Mutating a nanobody against an HPr family phosphocarrier protein

Target, an HPr family phosphocarrier protein from a Bacillota bacterium: MKKTIKLTNESGLHARPAGVLVNEAKKYDCDVEINYKDKTVNAKSIMNLLSLGINSGSEISIITNGSDEKKALEAIVNILENELN

Starting nanobody: QVQLVESGGGLVQPGRSLRLSCAASGYDITLAIVAWYRQAPGKQRELVASIDFDDDTEYADSVKGRFTISRDNGKNTVYLQMNSLKPEDTAVYYCNVLEVDYWGQGTQVTVSS

Predicted structure:
């Protein structure tokens, strides 16, 4: 499953926001990936996620594939849109 | 307030080991994501290793198998064990607590014959 969002939080996906995302993604039994521009990385890897350097106002896509794919997508989108402050 | 103090750096010969410490005060790092970075002269700071709150660890390919990150919750301290050191490992090593984006002052590691 896939959903594209625009980050509106002040820090984008650095430091604390990246950690929150990784922690949530690890809860689900599916692949969770973040796509930014021409790169796609495993959202369960803090090292790969930080490597993207995603700033506030960036457009990213969340991609889930597996048994928990719907729950994972809904939870991660909710965090990214509503809970990073 | 919050401080991170790196220690354990030094001058060593290739093939030797060092253990770096990142001691925190004013902040509980036992449930935090902590990362070690390094910066060689004239280069960008690079991520070397990370440990999350579940003690899951990740390493850069250049150090995998040689470096081990760990945490001692009783001491509010994160360690980087560096084995089989190479001249390419020469850098200032920094710890970073991702949740609050604090950095220590760094500790110099020099690997030279």
């Amino acid at each position: 499953m896939k959903k594209t969002i625009k980050l509106t939080n002040e820090s984008g996906l650095h430091a604390r926001p990246a950690g929150v995302l990784v922690n949530e993604a690890k809860k689900y039994d599916c692949d969770v990936e973040i796509n930014y521009k021409d790169k796609t990385v495993n959202a369960k890897s803090i090292m790969n996620l930080l490597s993207l350097g995603i700033n506030s106002g960036s457009e990213i896509s969340i991609i889930t594939n597996g048994s928990d794919e719907k729950k994972a997508l809904e939870a991660i989108v909710n965090i990214l849109e509503n809970e990073l402050n | 307030q919050v401080q991170l103090v790196e220690s354990g750096g030094g001058l060593v010969q290739p093939g030797r080991s060092l253990r770096l410490s990142c001691a925190a005060s004013g902040y509980d790092i036992t449930l935090a994501i902590v990362a070690w970075y390094r910066q060689a002269p004239g280069k960008q700071r690079e991520l070397v290793a990370s440990i999350d709150f579940d003690d899951d660890t990740e390493y850069a390919d250049s150090v995998k198998g040689r470096f081990t990150i760990s945490r001692d919750n009783g001491k509010n301290t994160v360690y980087l064990q560096m084995n089989s050191l190479k001249p390419e490992d020469t850098a200032v090593y920094y710890c970073n607590v991702l949740e609050v984006d604090y950095w220590g002052q760094g500790t110099q590691v020099t690997v030279s014959s």

The site on the target was mostly helical. It comprised the stretch A15, R16, G19, V20, V22, N23, K26 and K27, the loop residues K44 and S45, and the helical residues I46, M47 and L50. All structures and binding effects here were computed, and experiments might show something different.

Residues are numbered sequentially along each chain, without an antibody numbering scheme. Every mutation was made in the nanobody, and each design was built from and compared with the reference, meaning the best design up to that point. The first reference was the starting nanobody, which the model could not place on the target with confidence.

Design 1. Against the target, D52Q+D101Y made for an essentially unchanged binder in the prediction. The mutations removed negative charges from CDR2 and CDR3, putting an amide at position 52 and an aromatic ring at 101. The binding mode was uncertain both before and after, so no contacts could be assigned. Neither mutation was kept.

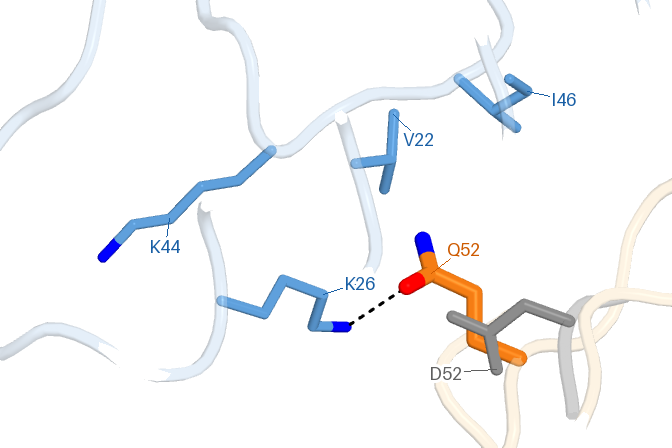
D52Q is shown near target V22, K26, K44 and I46, with the old side chain in gray, the new one in orange and the target's residues in blue. Only one of the repeated predictions is pictured each time, with dashes for its possible hydrogen bonds; the discussion ignores those that don't recur across predictions.

Design 2. For E99W, the predicted binding verdict was unfavorable. A flexible, acidic side chain in CDR3 became a bulky indole. The nanobody still had no reliable placement, so contacts could not explain the decline, and E99 stayed.

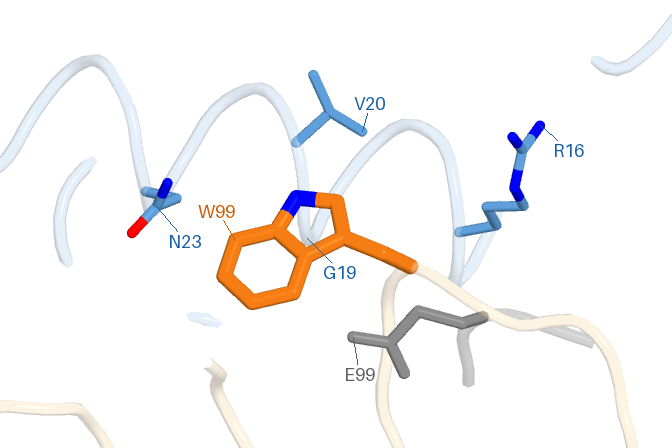
E99W is shown with target R16, G19, V20 and N23.

Design 3. Variant S50D+D52Y was predicted to be affinity-enhancing. With these CDR2 mutations, a well-defined complex emerged. The new Y52 lay against target V22, K26 and I46 and hydrogen-bonded to the backbone of I46, while the new D50 also rested against target I46. Tyrosine plausibly suited this spot because its ring can cover nonpolar side chains, including the stem of a lysine, while its hydroxyl can reach a backbone group. This design alone could not divide the credit between the mutations. Both were carried into the new reference.

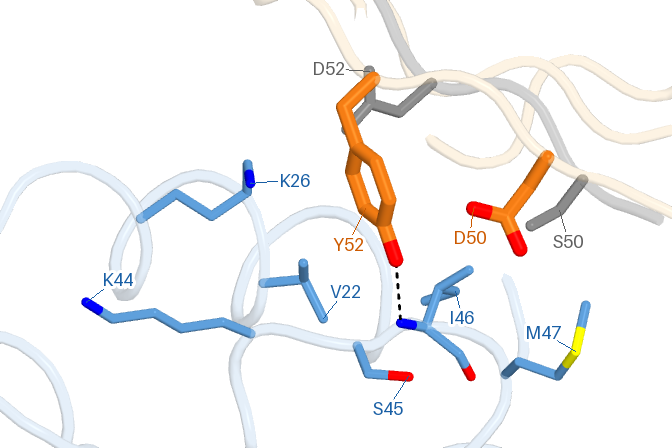
S50D and D52Y are shown with target V22, K26, K44, S45, I46 and M47.

Design 4. The predicted affinity class for E58N+E99H was severely compromised. In the reference, E58 in CDR2 had leaned on target S45 and M47 and hydrogen-bonded to S45 and to the backbone of I46 and M47. E99 had hydrogen-bonded to target N23. After the mutations, the model could no longer settle on a binding mode. A carboxylate is a good partner for a hydroxyl and for backbone amides near the start of a helix, and the shorter, neutral asparagine may have been a poor substitute at 58. The histidine could also have been responsible, and both glutamates were retained.

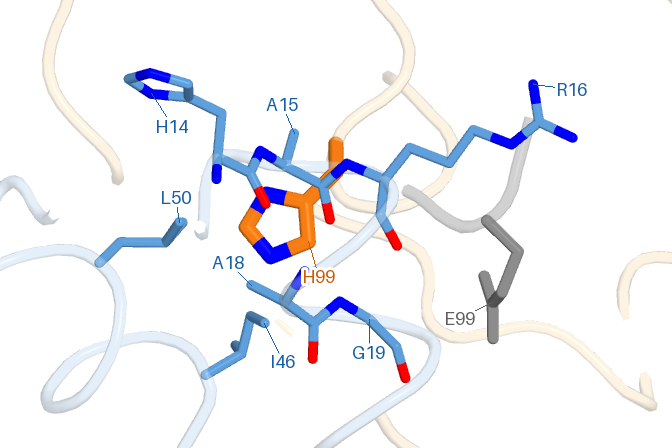
E99H is shown near target A15, R16, G19 and I46, with the variant laid onto the earlier design's pose.

Design 5. The model indicated that Y59I left the interface with the target about as strong as before. The tyrosine at this CDR2 position had only grazed target M47, and isoleucine did the same. A residue so far toward the edge probably had little to gain or lose. The reference kept Y59.

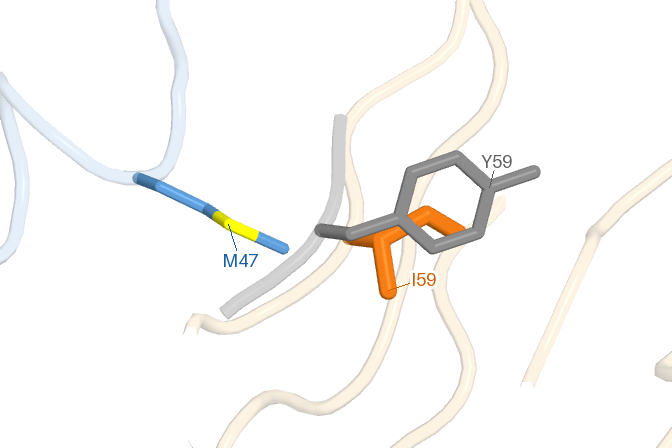
Y59I is shown beside target M47.

Design 6. Against the target, I33L made for a better predicted binder. Isoleucine at this CDR1 position had contacted target G19, V22 and N23, whereas leucine turned to target I46. The side chains have the same size, but leucine branches one carbon farther from the backbone. That shape may have made a better hydrophobic match with the target's isoleucine, even though it gave up the earlier contacts. L33 entered the reference.

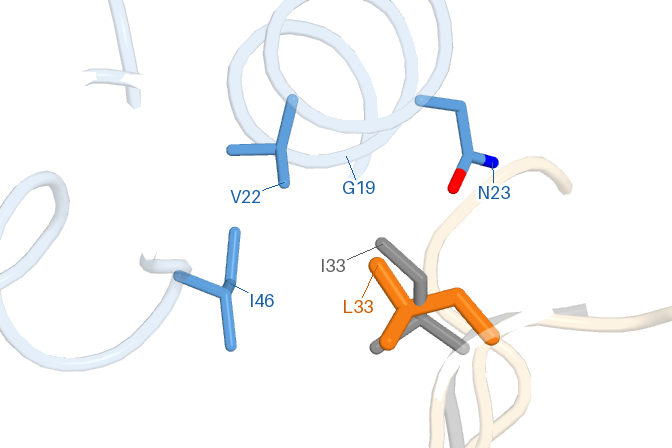
I33L is shown with target G19, V22, N23 and I46.

Design 7. For L98I, the computed binding verdict was favorable. Leucine in CDR3 had sat against target I46, and isoleucine kept that contact while also reaching target A15. This was the reverse of the exchange at position 33, suggesting that local fit mattered more than any general merit of either isomer. I98 was carried forward.

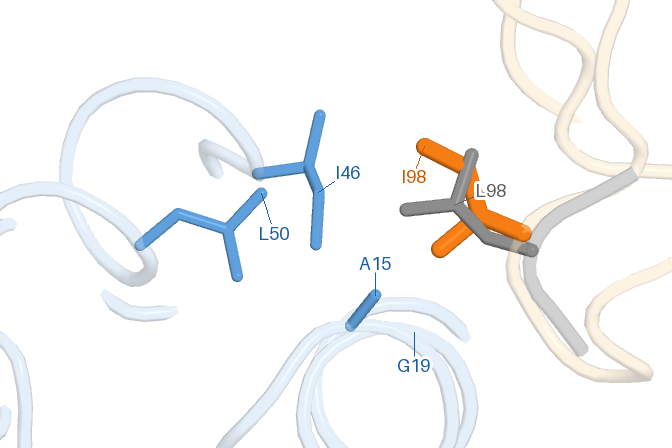
L98I is shown with target A15, G19, I46 and L50.

Design 8. Variant F53L+E99Y was predicted to be strongly affinity-lowering. F53 in CDR2 had packed against target N23 and K26, but leucine only brushed N23. Tyrosine at 99 preserved the glutamate's contact with target V20 and its hydrogen bond to N23, and added packing against G19 and N23. Elsewhere, nanobody I98 lost hold of target I46. The missing ring at 53 may have been costly, or the bulk at 99 may have displaced its neighbor, and the pair could not distinguish these explanations. Both mutations were discarded.

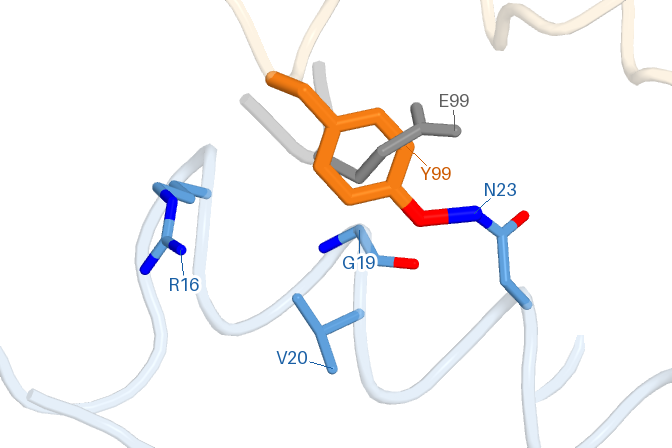
E99Y is shown with target R16, G19, V20 and N23.

Design 9. The predicted affinity class for V100K+D101G was improved. Both CDR3 positions made only glancing contact with target R16, before and after, so the contacts did not account for the gain. Simple charge attraction was no explanation either, since the nanobody became more positive near an arginine. Glycine might have eased the loop's conformation, but neither mutation was tested alone. Both joined the reference.

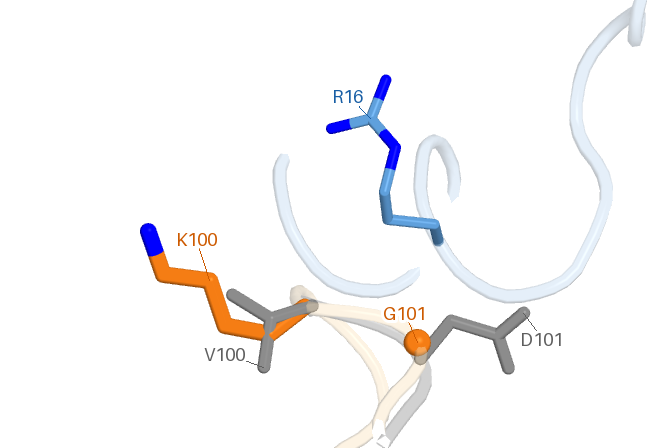
V100K and D101G are shown near target R16.

Design 10. The model indicated that L33N greatly weakened the interface with the target. Asparagine exchanged the leucine's packing on target I46 for a hydrogen bond to target N23. Nanobody D50 also lost contact with target I46, and Y52 lost a hydrogen bond it had by then formed with the target's K44 backbone, although D54 gained packing on target K26. The new polar interaction apparently could not make up for the lost cover over a hydrophobic residue. L33 stayed.

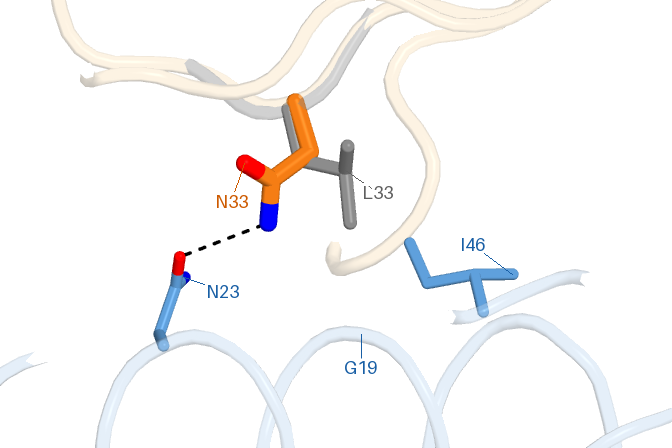
L33N is shown with target G19, N23 and I46.

Design 11. Against the target, D56Y+Y59W made for a worse binder in the prediction. D56 in CDR2 had formed a salt bridge with target K26, which the tyrosine scarcely reached. Tryptophan at 59 remained as marginal to target M47 as tyrosine had been, and nanobody Y52 lost its bond to the target's K44 backbone. Because position 59 had already tolerated isoleucine, the broken salt bridge was the likelier cause, though the larger tryptophan could have contributed. The reference was unchanged.

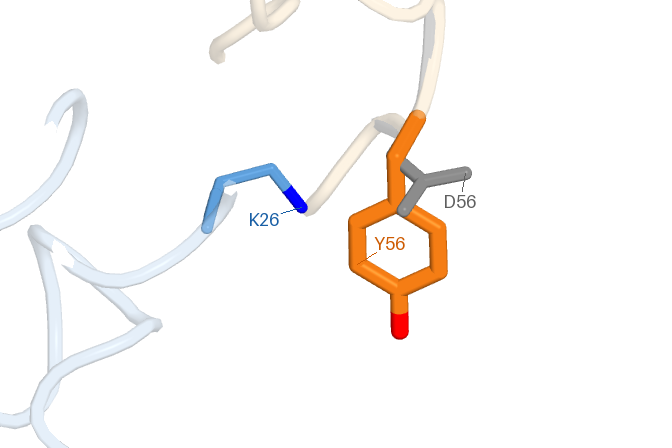
D56Y is shown beside target K26.

Design 12. For Y52D, the predicted binding verdict was unfavorable. Restoring the original aspartate kept contact with target K26 and created a salt bridge to it. However, it gave up the tyrosine's packing on target V22 and I46 and its hydrogen bonds to the K44 and I46 backbone. Nanobody L33 picked up target V22, and E58 bonded to the backbone of target I46 and M47, but these gains did not compensate. This single mutation supported a role for Y52 itself, whose ring and hydroxyl seemed worth more than another charge pair. The tyrosine was retained.

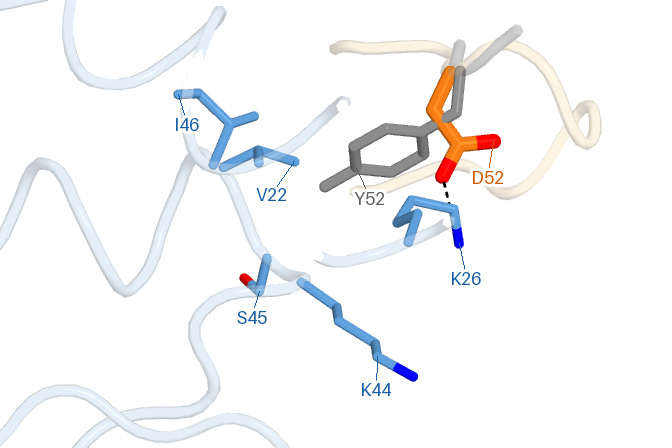
Y52D is shown with target V22, K26, K44, S45 and I46.

Design 13. Variant L33I+Y52H was predicted to be affinity-lowering. Isoleucine contacted target G19, V22 and N23 as well as I46. Histidine packed on target K26, S45 and I46 and hydrogen-bonded to K26, but lacked the tyrosine's contact with V22 and its backbone bonds. Nanobody D54 gained packing on target K26, and E58 gained bonds to the backbone of target I46 and M47. A wider spread of contacts therefore did not mean a better design. The shorter ring may have lacked the necessary reach, although isoleucine had also been inferior at 33 before. Neither mutation was adopted.

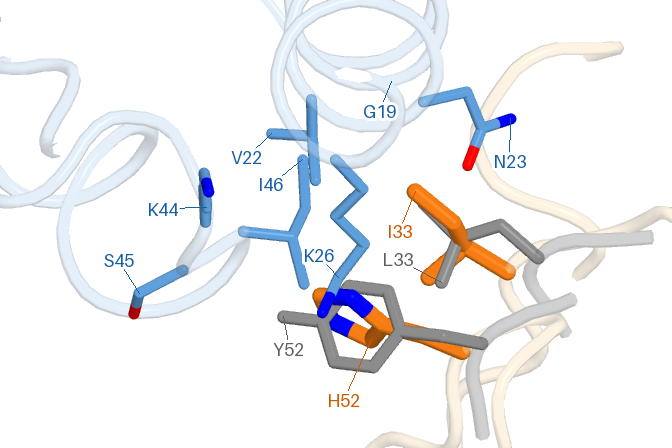
L33I and Y52H are shown with target G19, V22, N23, K26, K44, S45 and I46.

Design 14. The predicted affinity class for D50Y+Y52W was severely compromised. D50 and Y52 had both rested on target I46, with Y52 also engaging target V22, K26 and the K44 backbone. With both side chains enlarged, no dependable binding mode remained. Crowding was a reasonable guess, as was the loss of the hydroxyl at 52, but no contacts were available to decide. The reference stood.

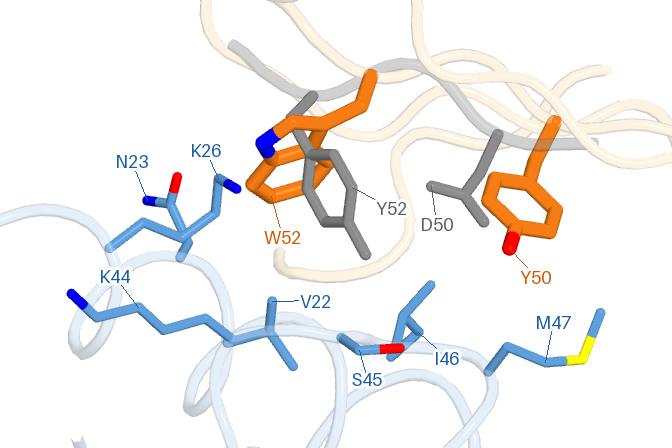
D50Y and Y52W are shown with target V22, N23, K26, K44, S45, I46 and M47.

Design 15. The model indicated that L33K greatly weakened the interface with the target. Leucine had packed on target I46, whereas the lysine variant could not be placed with any certainty. Burying a charge against a hydrophobic side chain is costly, particularly on a surface that already carries lysines. Together with L33N, this suggested that position 33 needed to be nonpolar, and leucine was kept.

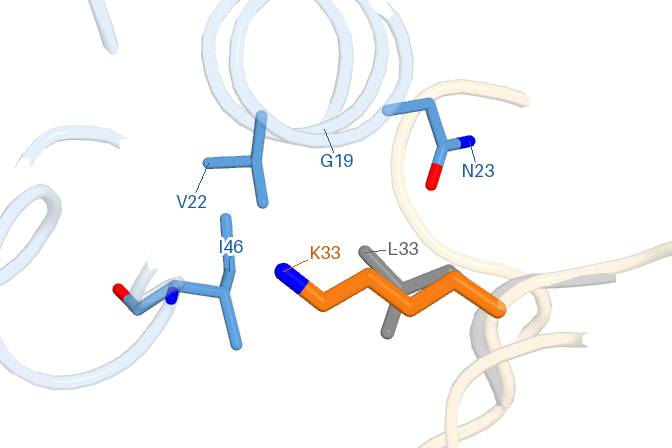
L33K is shown with target G19, V22, N23 and I46, with the variant laid onto the earlier design's pose.

Design 16. Against the target, D50Y+F53T made for a much worse predicted binder. Tyrosine at 50 still touched target I46, while threonine replaced the packing of F53 on target N23 and K26 with a hydrogen bond to N23. Nanobody L33 shifted from target I46 to N23, I98 also lost target I46, and E99 lost a contact with target G19. E58 gained a bond to the target's I46 backbone. The large ring at 50 may have pushed the aliphatic residues away from I46, but the loss of F53 could have mattered as much. Both mutations were dropped.

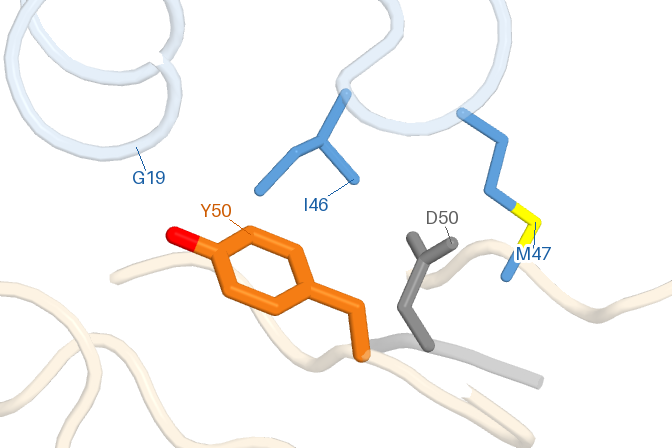
D50Y is shown with target G19, I46 and M47.

The best design overall was design 9, which carried I33L+S50D+D52Y+L98I+V100K+D101G. It was predicted to bind far better than the starting nanobody, and its interface was modelled with confidence.

Final nanobody: QVQLVESGGGLVQPGRSLRLSCAASGYDITLALVAWYRQAPGKQRELVADIYFDDDTEYADSVKGRFTISRDNGKNTVYLQMNSLKPEDTAVYYCNVIEKGYWGQGTQVTVSS

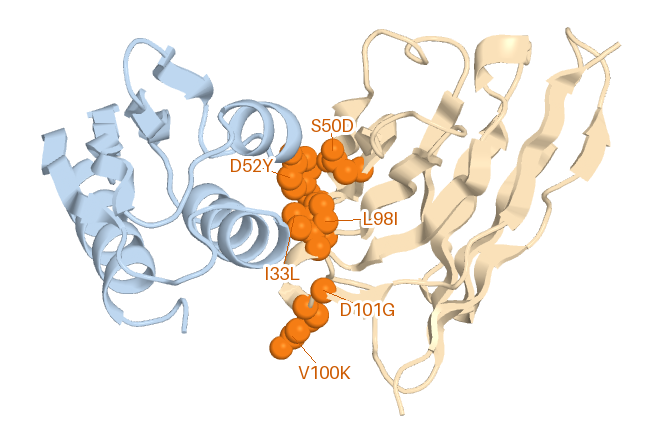
The whole final complex is shown with the target in pale blue, the nanobody in pale orange and the side chains that differ from the start as orange spheres.

The predictions favored a binder that closely surrounded target I46, using nanobody L33, D50, Y52 and I98, with framework L47 against the neighboring target M47. Positions 33 and 98 did best with aliphatic side chains of a particular shape, leucine and isoleucine respectively. Position 52 did best with tyrosine, which combined packing on target V22, K26 and I46 with hydrogen bonds to the target's backbone.

Around this core, the favored design placed the ring of F53 on target N23 and K26, and the acidic D54 and D56 in salt bridges with K26. E58 hydrogen-bonded to target S45 and E99 to target N23. The evidence for keeping F53, D56 and E58 came only from paired mutations, and D54 was never varied. Position 59 tolerated isoleucine, while K100 and G101 helped as a pair for reasons the contacts did not reveal.

The predictions argued against polar or charged residues at 33 and against shorter side chains at 52. More tentatively, they disfavored large rings at 50 or 99, tryptophan at 52, and removal of the ring at 53 or the acids at 56 and 58. Above all, they did not favor new hydrogen bonds or salt bridges that came at the cost of packing around target I46.